# Designing an antibody against glutamyl-tRNA amidotransferase

The binder covers a helical surface of bacterial glutamyl-tRNA amidotransferase, where methionines, leucines and aromatic rings lie among charged and polar side chains. It is an antibody Fv, made of VH and VL domains. Every structure and binding outcome described here is a computational prediction, not a measurement.

Target sequence: MTLMERMNEDMKNAMRAKDKFKLQVLRMVLSDFKYAMTAKERSDTLDDESAGKVVKAYHKKLKKSYDAFPETETERRADIQKEIDIVAEYLPPLA

Starting design: VH: EVQLVESGGGLVQPGGSLRLSCAASGFTSSIYLMHWVRQAPGKGLEWVASINLLTRRISYADSVKGRFTISADTSKNTAYLQMNSLRAEDTAVYYCAREVSGDETYWGQGTLVTVSS VL: DIQMTQSPSSLSASVGDRVTITCRASQSIFDFLAWYQQKPGKAPKLLIYSASNLQSGVPSRFSGSRSGTDFTLTISSLQPEDFATYYCQQSFISEWTFGQGTKVEIK

Modelled complex:
Amino acid sequence: MTLMERMNEDMKNAMRAKDKFKLQVLRMVLSDFKYAMTAKERSDTLDDESAGKVVKAYHKKLKKSYDAFPETETERRADIQKEIDIVAEYLPPLA
Amino acid sequence: EVQLVESGGGLVQPGGSLRLSCAASGFTSSIYLMHWVRQAPGKGLEWVASINLLTRRISYADSVKGRFTISADTSKNTAYLQMNSLRAEDTAVYYCAREVSGDETYWGQGTLVTVSS
Amino acid sequence: DIQMTQSPSSLSASVGDRVTITCRASQSIFDFLAWYQQKPGKAPKLLIYSASNLQSGVPSRFSGSRSGTDFTLTISSLQPEDFATYYCQQSFISEWTFGQGTKVEIK
Repeated sequence: MTLMERMNEDMKNAMRAKDKFKLQVLRMVLSDFKYAMTAKERSDTLDDESAGKVVKAYHKKLKKSYDAFPETETERRADIQKEIDIVAEYLPPLA
Repeated sequence: EVQLVESGGGLVQPGGSLRLSCAASGFTSSIYLMHWVRQAPGKGLEWVASINLLTRRISYADSVKGRFTISADTSKNTAYLQMNSLRAEDTAVYYCAREVSGDETYWGQGTLVTVSS
Repeated sequence: DIQMTQSPSSLSASVGDRVTITCRASQSIFDFLAWYQQKPGKAPKLLIYSASNLQSGVPSRFSGSRSGTDFTLTISSLQPEDFATYYCQQSFISEWTFGQGTKVEIK
């Protein structure tokens, strides 16, 4: 099962579980997958190497965003941390 | 509670420029998408542009590419739409909208842009 | 691009009628579909989110459903305040698209 296929299946599971927060987070990552597919050769799929790079980039931006908000923005930082935790499940293994 | 307030609309000649602002307040959600949607008099809703405030990913409708620029200042909770080379067909009420987690969407009241000689 | 084909473009109905409006997405959008009501001079009002979830404060006579890429808004018993224009909208991707709208008029 490719990373992209796993994420699509997890979206279906999140929809069945009515986990709206997870569903929205995964939707945002999938939007970046579509961008990567357009920037590469025409394909209706994205290989695991390219998908892994998208996830790593998204995860890095989330961490940067977390650090950029003032500590007084407790609700926003907490929401970003939840996004980080969800996206981290899709990070490729360390090289 | 989230509030969205658009400003910057007005009357402008063809070829002119305007900058719209959308000030957001009351953040309680993790979703970072802001959108501009317009509605010409007597017409339907037309999506114009979106920005992901987290990734800074930007998308435009084909009708405005190269003429409009969306941006955001996250420290001010404000999104902007810079509209250049305005045409008569850009005349519309411009709404800003924000997606939040759970698919809730908040809309401002709109600001009228009139492009006329 | 994800196209939303909404039908009908207009309909005439009487108070008490059952009204059905449909939208078809050009590809899978999961449940990322919203229904809006708009009255003249007003911003769109969210009725249904996630295809079938009723927004807070919206009367229970409104309902939404999905069958694959086909989405339906139903008003079970039309009331005088329901005469308006209705739009579907996909939010699966950031490039939002709206249906063309359905004007519901008094017969």

Numbering runs sequentially along each chain. Binder residues are marked VH or VL, and unmarked residues belong to the target. Each mutant is built from, and compared with, the best design so far.

## Mutant 1

Problem: How does VL Asp31Tyr, in CDR-L1, compare with the starting design?

Solution: It scores about the same. The aspartate rests against target Met15, and the larger tyrosine keeps that contact while reaching Leu23. A ring suits these nonpolar neighbors, but the added contact brings no evident benefit, so the starting design stays.

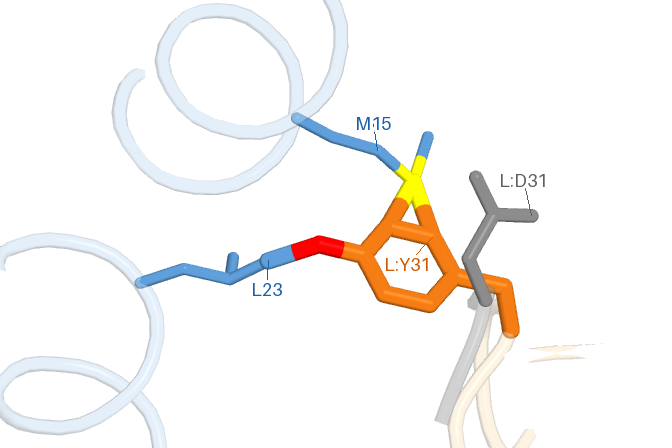
VL Asp31Tyr beside target Met15 and Leu23, with the old side chain gray, the new one orange and target residues blue. The close-ups each come from a single predicted structure, whose polar contacts are dashed; only those that persist from model to model count as bonds in the text.

## Mutant 2

Problem: What follows from VH Glu99Gln, in CDR-H3?

Solution: This mutant scores below the starting design. The glutamate forms a salt bridge with target Arg27. Glutamine has a similar shape without the charge, and the complex can no longer be placed reliably. Losing the bridge may contribute, though no dependable structure confirms this.

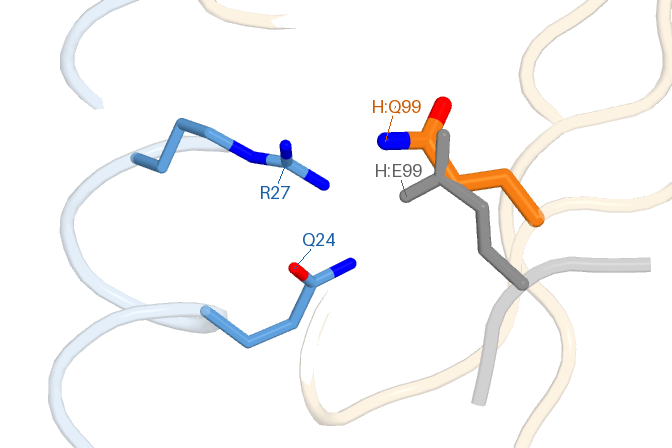
VH Glu99Gln with target Gln24 and Arg27.

## Mutant 3

Problem: What happens with VH Glu99Lys at the same position?

Solution: The mutant scores far below the starting design, again with an uncertain pose. Lysine puts a positive charge where glutamate paired with the positive Arg27, so repulsion plausibly explains why it fares worse than neutral glutamine.

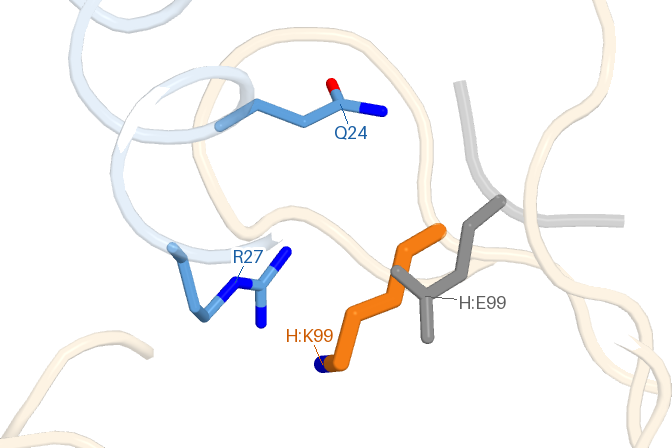
VH Glu99Lys with target Gln24 and Arg27.

## Mutant 4

Problem: How does VL Phe92Glu, in CDR-L3, fare?

Solution: It scores above the starting design and is carried forward. The phenylalanine only grazes Met11 and Arg27, whereas glutamate makes a salt bridge with Lys34. An acid appears to suit this basic neighborhood better than an underused ring.

The pose also shifts, so the gain may be shared. VH Thr28 now hydrogen-bonds to Asp79, while VH Ser101 touches Lys20 and VH Glu104 forms a salt bridge with it. Contacts lapse between VH Thr55 and Lys61, VL Phe30 and Met11, and VL Ile93 and Lys34.

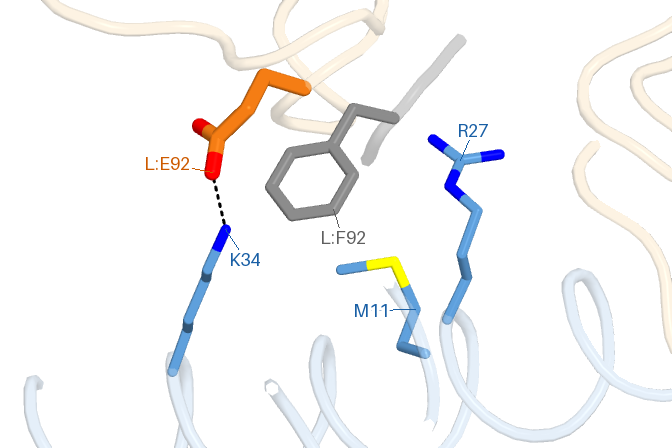
VL Phe92Glu with target Met11, Arg27 and Lys34.

## Mutant 5

Problem: What comes of combining VH Arg57Lys, in CDR-H2, with VL Phe30Val, in CDR-L1?

Solution: The pair scores far below the best design so far and yields no trustworthy pose. The arginine had formed a salt bridge with Asp32 and lain against Tyr35, while the phenylalanine had covered Lys12 and Met15. Lysine keeps the charge but lacks arginine's flat guanidinium group, and valine has much less reach than a ring. Either change could be responsible.

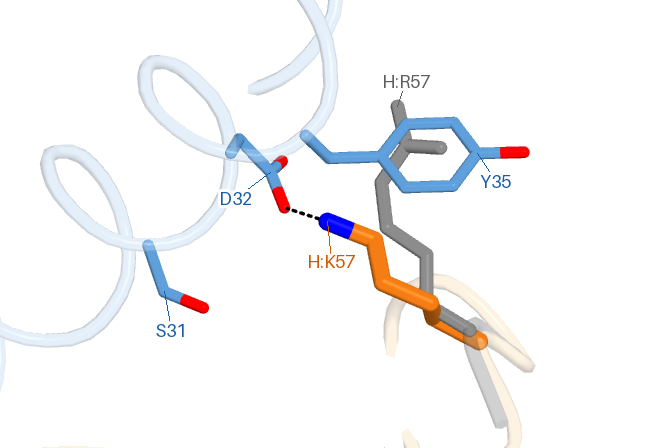
VH Arg57Lys with target Ser31, Asp32 and Tyr35.

## Mutant 6

Problem: How do VH Thr28Phe, in CDR-H1, and VH Asp103Gly, in CDR-H3, perform together?

Solution: They score level with the best design so far and are not kept. The threonine's hydrogen bond to Asp79 disappears, as do the aspartate's faint contacts with Met15, Gln24 and Arg27. Neither replacement engages the target consistently, although VH Phe27 now meets Arg76. Both original side chains seem dispensable, unless opposing effects cancel.

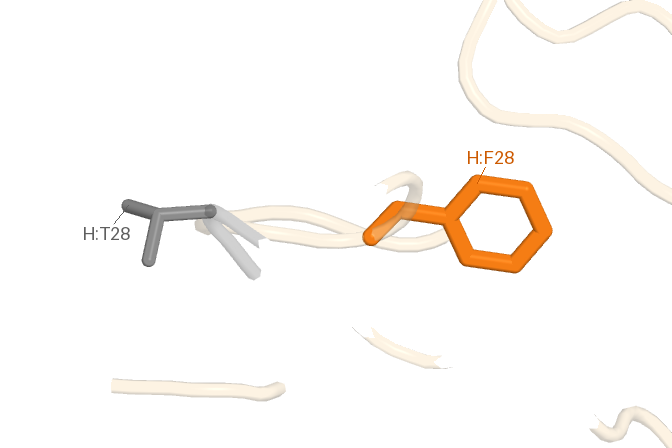
VH Thr28Phe, with the old binder laid onto the new pose and no target residue near enough to draw.

## Mutant 7

Problem: Where does the pairing of VL Asn53Thr, in CDR-L2, and VL Ile93Leu, in CDR-L3, land?

Solution: It scores above the best design so far, and both changes are carried forward. VL Asn53 only brushes Lys18, and threonine makes no lasting contact. VL Ile93 only skims Lys34, but leucine settles against Leu30, Ser31 and Lys34 and makes a backbone hydrogen bond with Arg27.

Further backbone hydrogen bonds join VL Glu92 to Arg27 and VL Ser94 to Ser31, and VL Phe30 reaches Arg16. The VL Glu92 bridge to Lys34 and the VH Thr28 bond to Asp79 are lost. Leucine, which branches farther from the backbone, may seat the loop more closely, but neither change is tested alone.

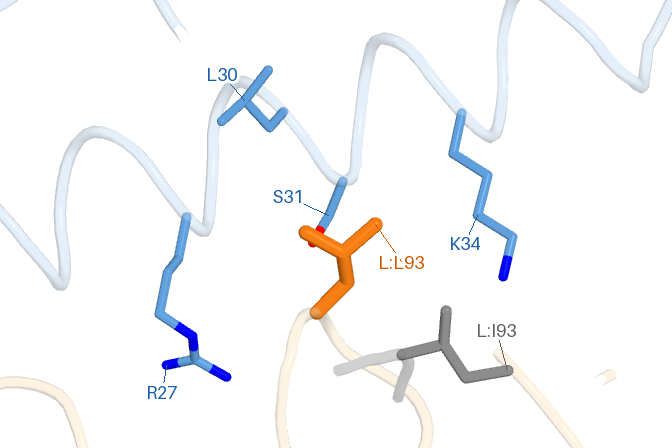
VL Ile93Leu with target Arg27, Leu30, Ser31 and Lys34.

## Mutant 8

Problem: What is the effect of VL Phe32Leu, in CDR-L1?

Solution: The design drops far below the best so far. Phenylalanine spans Met11, Met15, Leu23 and Arg27, while leucine reaches only the methionines. Contacts with Lys20, Arg16 and Ser31 also vanish elsewhere. Being hydrophobic is apparently not enough: this patch seems to need the breadth of a ring, which can also lie against arginine.

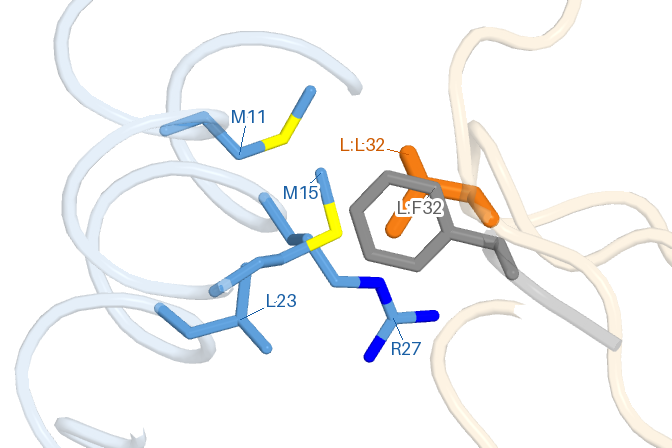
VL Phe32Leu with target Met11, Met15, Leu23 and Arg27.

## Mutant 9

Problem: How does VH Glu99Ile, in CDR-H3, compare?

Solution: It scores roughly even with the best design so far and is not adopted. The salt bridge to Arg27 goes, and isoleucine finds no regular partner. VH Tyr32 gains a hydrogen bond to Glu83 and VL Glu92 regains its bridge to Lys34, while the backbone bonds from VL Glu92 and VL Leu93 to Arg27 are lost.

The VH Glu99 bridge is therefore not indispensable in this design. The contacts do not settle why isoleucine is tolerated when glutamine is not, and the two are tested in different backgrounds.

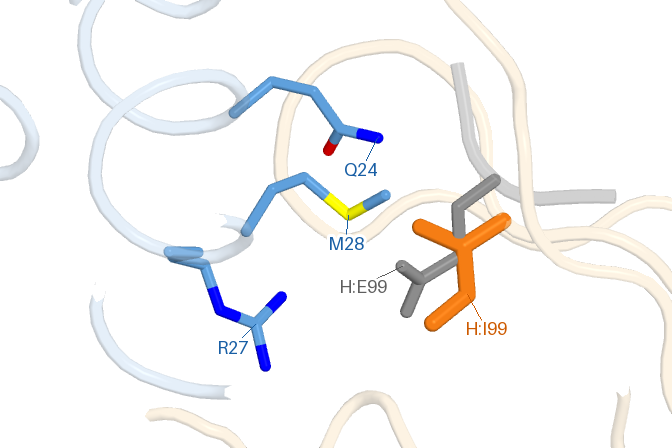
VH Glu99Ile with target Gln24, Arg27 and Met28.

## Mutant 10

Problem: What does VH Ser29Thr, in CDR-H1, do?

Solution: It scores below the best design so far. Serine and threonine alike make only slight contact with Asp79. Farther away, VL Ser94 loses its backbone bond to Ser31, and VH Arg57 comes close to the similarly charged Lys61. The added methyl group may nudge the pose, but the local contacts do not explain the decline.

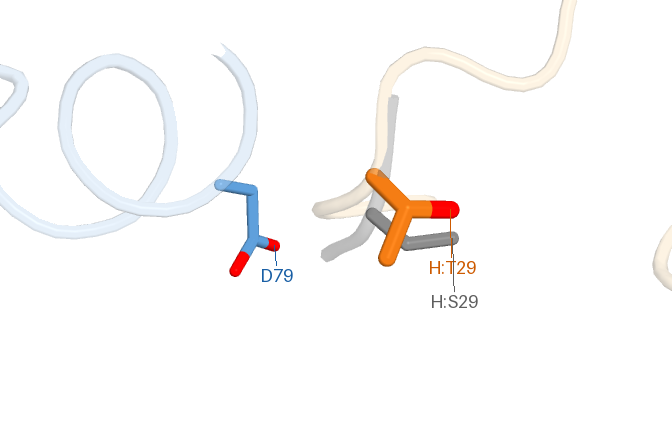
VH Ser29Thr with target Asp79.

## Mutant 11

Problem: What results from VH Asn52Val, in CDR-H2, together with VL Tyr49Asp, in the framework?

Solution: This mutant scores far below the best design so far, and its placement is uncertain. The asparagine had lightly touched Met28 and Tyr58, and the tyrosine had both lain against Lys20 and hydrogen-bonded to it. Aspartate complements lysine in charge but may be too short to replace the ring, while valine removes a polar group. Their effects cannot be separated.

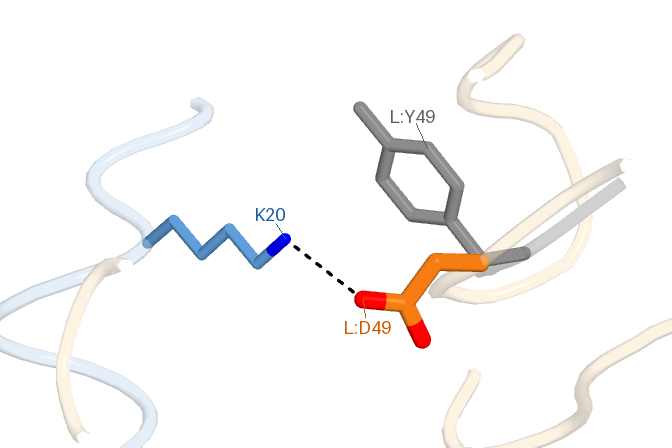
VL Tyr49Asp with target Lys20.

## Mutant 12

Problem: How does a mutant carrying VH Glu99Asn and VL Phe32Ile fare?

Solution: Far below the best design so far is where it scores. Asparagine gives up the Arg27 salt bridge without replacing it, and isoleucine retains only Met15 from the ring's patch. VL Glu92 and VL Leu93 also lose their backbone bonds to Arg27, although the leucine now rests against it. The result agrees with mutant 8 on the ring's value, but the asparagine may contribute too.

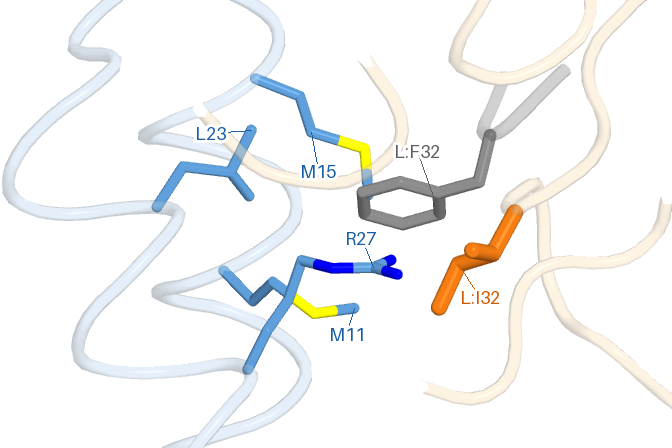
VL Phe32Ile with target Met11, Met15, Leu23 and Arg27.

## Mutant 13

Problem: What follows from VH Leu33Ser, in CDR-H1?

Solution: The change leaves the design scoring far below the best so far. Leucine sits against Met28, which the small, polar serine hardly reaches. VH Ser101 gains a backbone bond to Gln24, but CDR-L3 loses its contact with Leu30 and backbone bonds to Arg27 and Ser31. The nonpolar contact with Met28 probably steadies the wider interface.

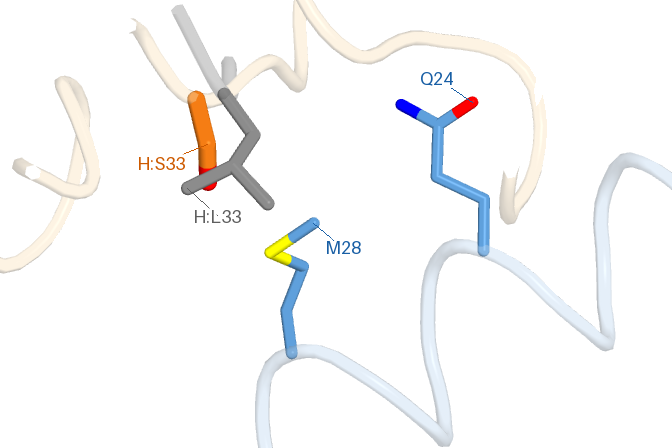
VH Leu33Ser with target Gln24 and Met28.

## Mutant 14

Problem: How does VH Thr28Asp, in CDR-H1, perform?

Solution: It scores below the best design so far. Threonine now only grazes Asp79, and aspartate brings a negative charge close to that acid. VH Gly102 also loses a backbone bond to Arg27, and VL Leu93 leaves Leu30. Since phenylalanine is tolerated here in mutant 6, repulsion is a likelier cause than the loss of threonine.

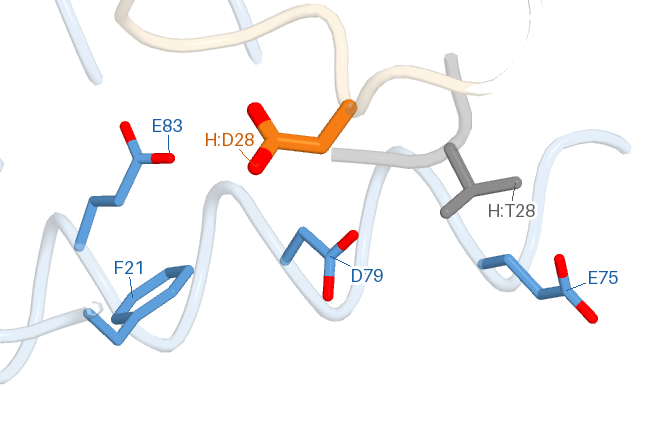
VH Thr28Asp with target Phe21, Glu75, Asp79 and Glu83.

## Mutant 15

Problem: What is the effect of VH Ile58Lys, in CDR-H2?

Solution: The mutant scores above the best design so far and takes its place. Isoleucine has no persistent target contact, and lysine only brushes Tyr35. Nearby, VH Asn52 gains a hydrogen bond to Tyr58, while VH Arg57 approaches Lys61. The bonds from VH Gly102 to Arg27 and VL Tyr49 to Lys20 are lost. The benefit may come indirectly from a reseated loop, as lysine's own contact explains little.

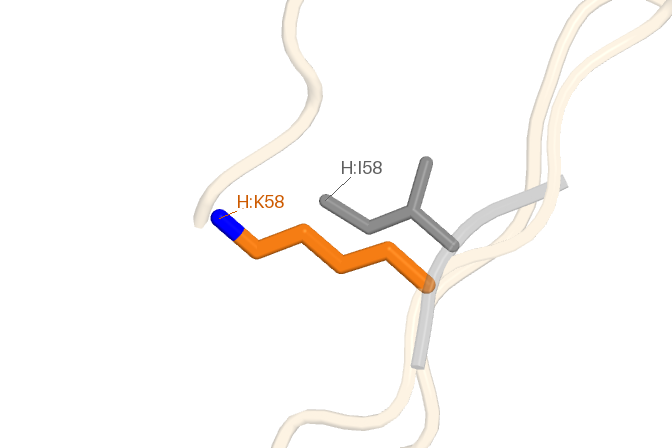
VH Ile58Lys, with no target residue near enough to draw.

## Mutant 16

Problem: What comes of VH Leu54Met, in CDR-H2, combined with VL Ser50Arg, in CDR-L2?

Solution: Together they score below the best design so far. The leucine lightly touches Leu62, Ser65 and Glu83, whereas methionine nestles against Leu62 and Ile80 and makes a backbone bond with Ser65. The serine grazes Met15, and arginine adds only a faint touch of Leu23.

Meanwhile, VL Phe30 trades Arg16 for Met11, VL Phe32 loses Met11, and VL Asp31 loses Met15. This disturbance of CDR-L1 may outweigh the methionine's new contacts, though neither change is isolated.

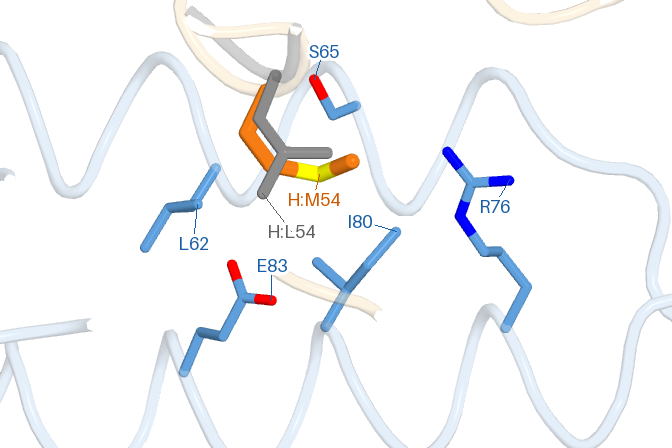
VH Leu54Met with target Leu62, Ser65, Arg76, Ile80 and Glu83.

## Mutant 17

Problem: How do VH Ile31Arg, in CDR-H1, and VL Phe32Asp, in CDR-L1, fare together?

Solution: They score far below the best design so far, without a dependable pose. The isoleucine had lain against Phe21, Gln24 and Glu83, and the phenylalanine against Met11, Met15, Leu23 and Arg27. Both changes put charges into partly nonpolar surroundings. Losing the ring could be enough, judging by mutant 8, so the arginine's effect remains unknown.

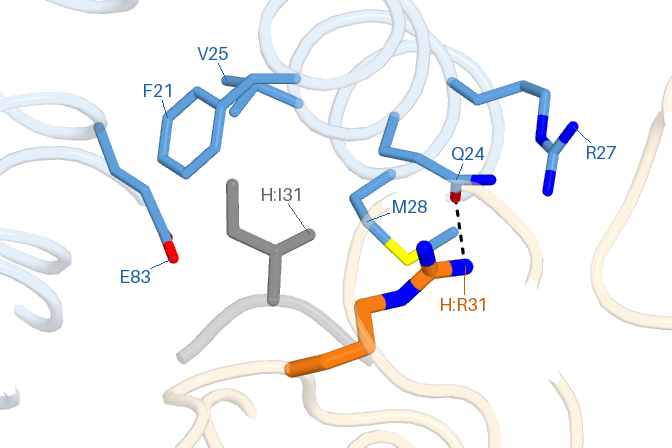
VH Ile31Arg with target Phe21, Gln24, Val25, Arg27, Met28 and Glu83.

## Mutant 18

Problem: What happens with VH Arg57Ile, in CDR-H2?

Solution: This mutant scores far below the best design so far. Isoleucine touches Asp32 and Tyr35 and removes the like-charge encounter with Lys61, but it cannot make arginine's salt bridge to Asp32. VH Asn52 also loses its bond to Tyr58. New contacts from VH Leu54 to Tyr58 and Lys61, and a hydrogen bond from VH Thr55 to Asp32, do not compensate. Arginine's charge and shape together probably suit this site, a reading consistent with mutant 5.

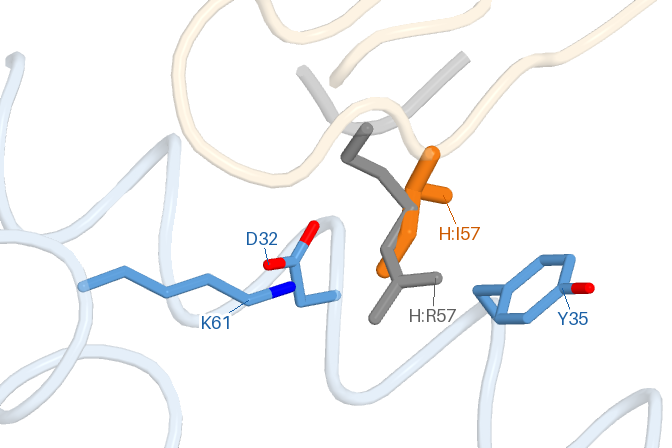
VH Arg57Ile with target Asp32, Tyr35 and Lys61.

## The best design

Mutant 15 is the best overall, carrying VL Asn53Thr, VL Phe92Glu, VL Ile93Leu and VH Ile58Lys. It scores far above the starting design, and its interface is predicted with confidence.

Final design: VH: EVQLVESGGGLVQPGGSLRLSCAASGFTSSIYLMHWVRQAPGKGLEWVASINLLTRRKSYADSVKGRFTISADTSKNTAYLQMNSLRAEDTAVYYCAREVSGDETYWGQGTLVTVSS VL: DIQMTQSPSSLSASVGDRVTITCRASQSIFDFLAWYQQKPGKAPKLLIYSASTLQSGVPSRFSGSRSGTDFTLTISSLQPEDFATYYCQQSELSEWTFGQGTKVEIK

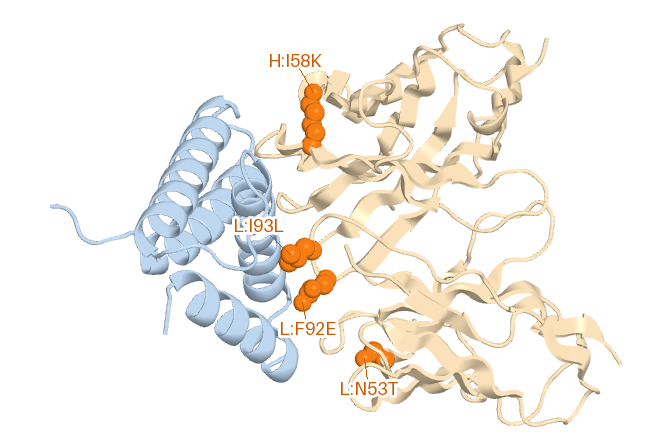
The whole final complex, with the target pale blue, the binder pale orange and side chains that differ from the start as orange spheres.

## What this target wants from a binder

The predictions most clearly favor an aromatic ring at VL 32 across Met11, Met15, Leu23 and Arg27, a nonpolar side chain such as leucine at VH 33 against Met28, and arginine at VH 57 beside Asp32 and Tyr35.

They also favor a CDR-L3 with glutamate at VL 92 and leucine at VL 93, lying along Leu30 and Lys34 and making backbone hydrogen bonds with Arg27 and Ser31. Glutamate at VH 99 pairs with Arg27, though isoleucine is tolerated, and lysine is preferred to isoleucine at VH 58 for unclear reasons. VL Phe30 and VH Ile31 supply further packing, but their importance is not tested separately.

The models disfavor shrinking the side chains at VL 32 and VH 33, replacing VH Arg57, and placing a positive charge at VH 99 near Arg27 or a negative one at VH 28 near Asp79. Extra contact alone does not ensure better predicted binding, so each change is best judged by what it does to the whole interface.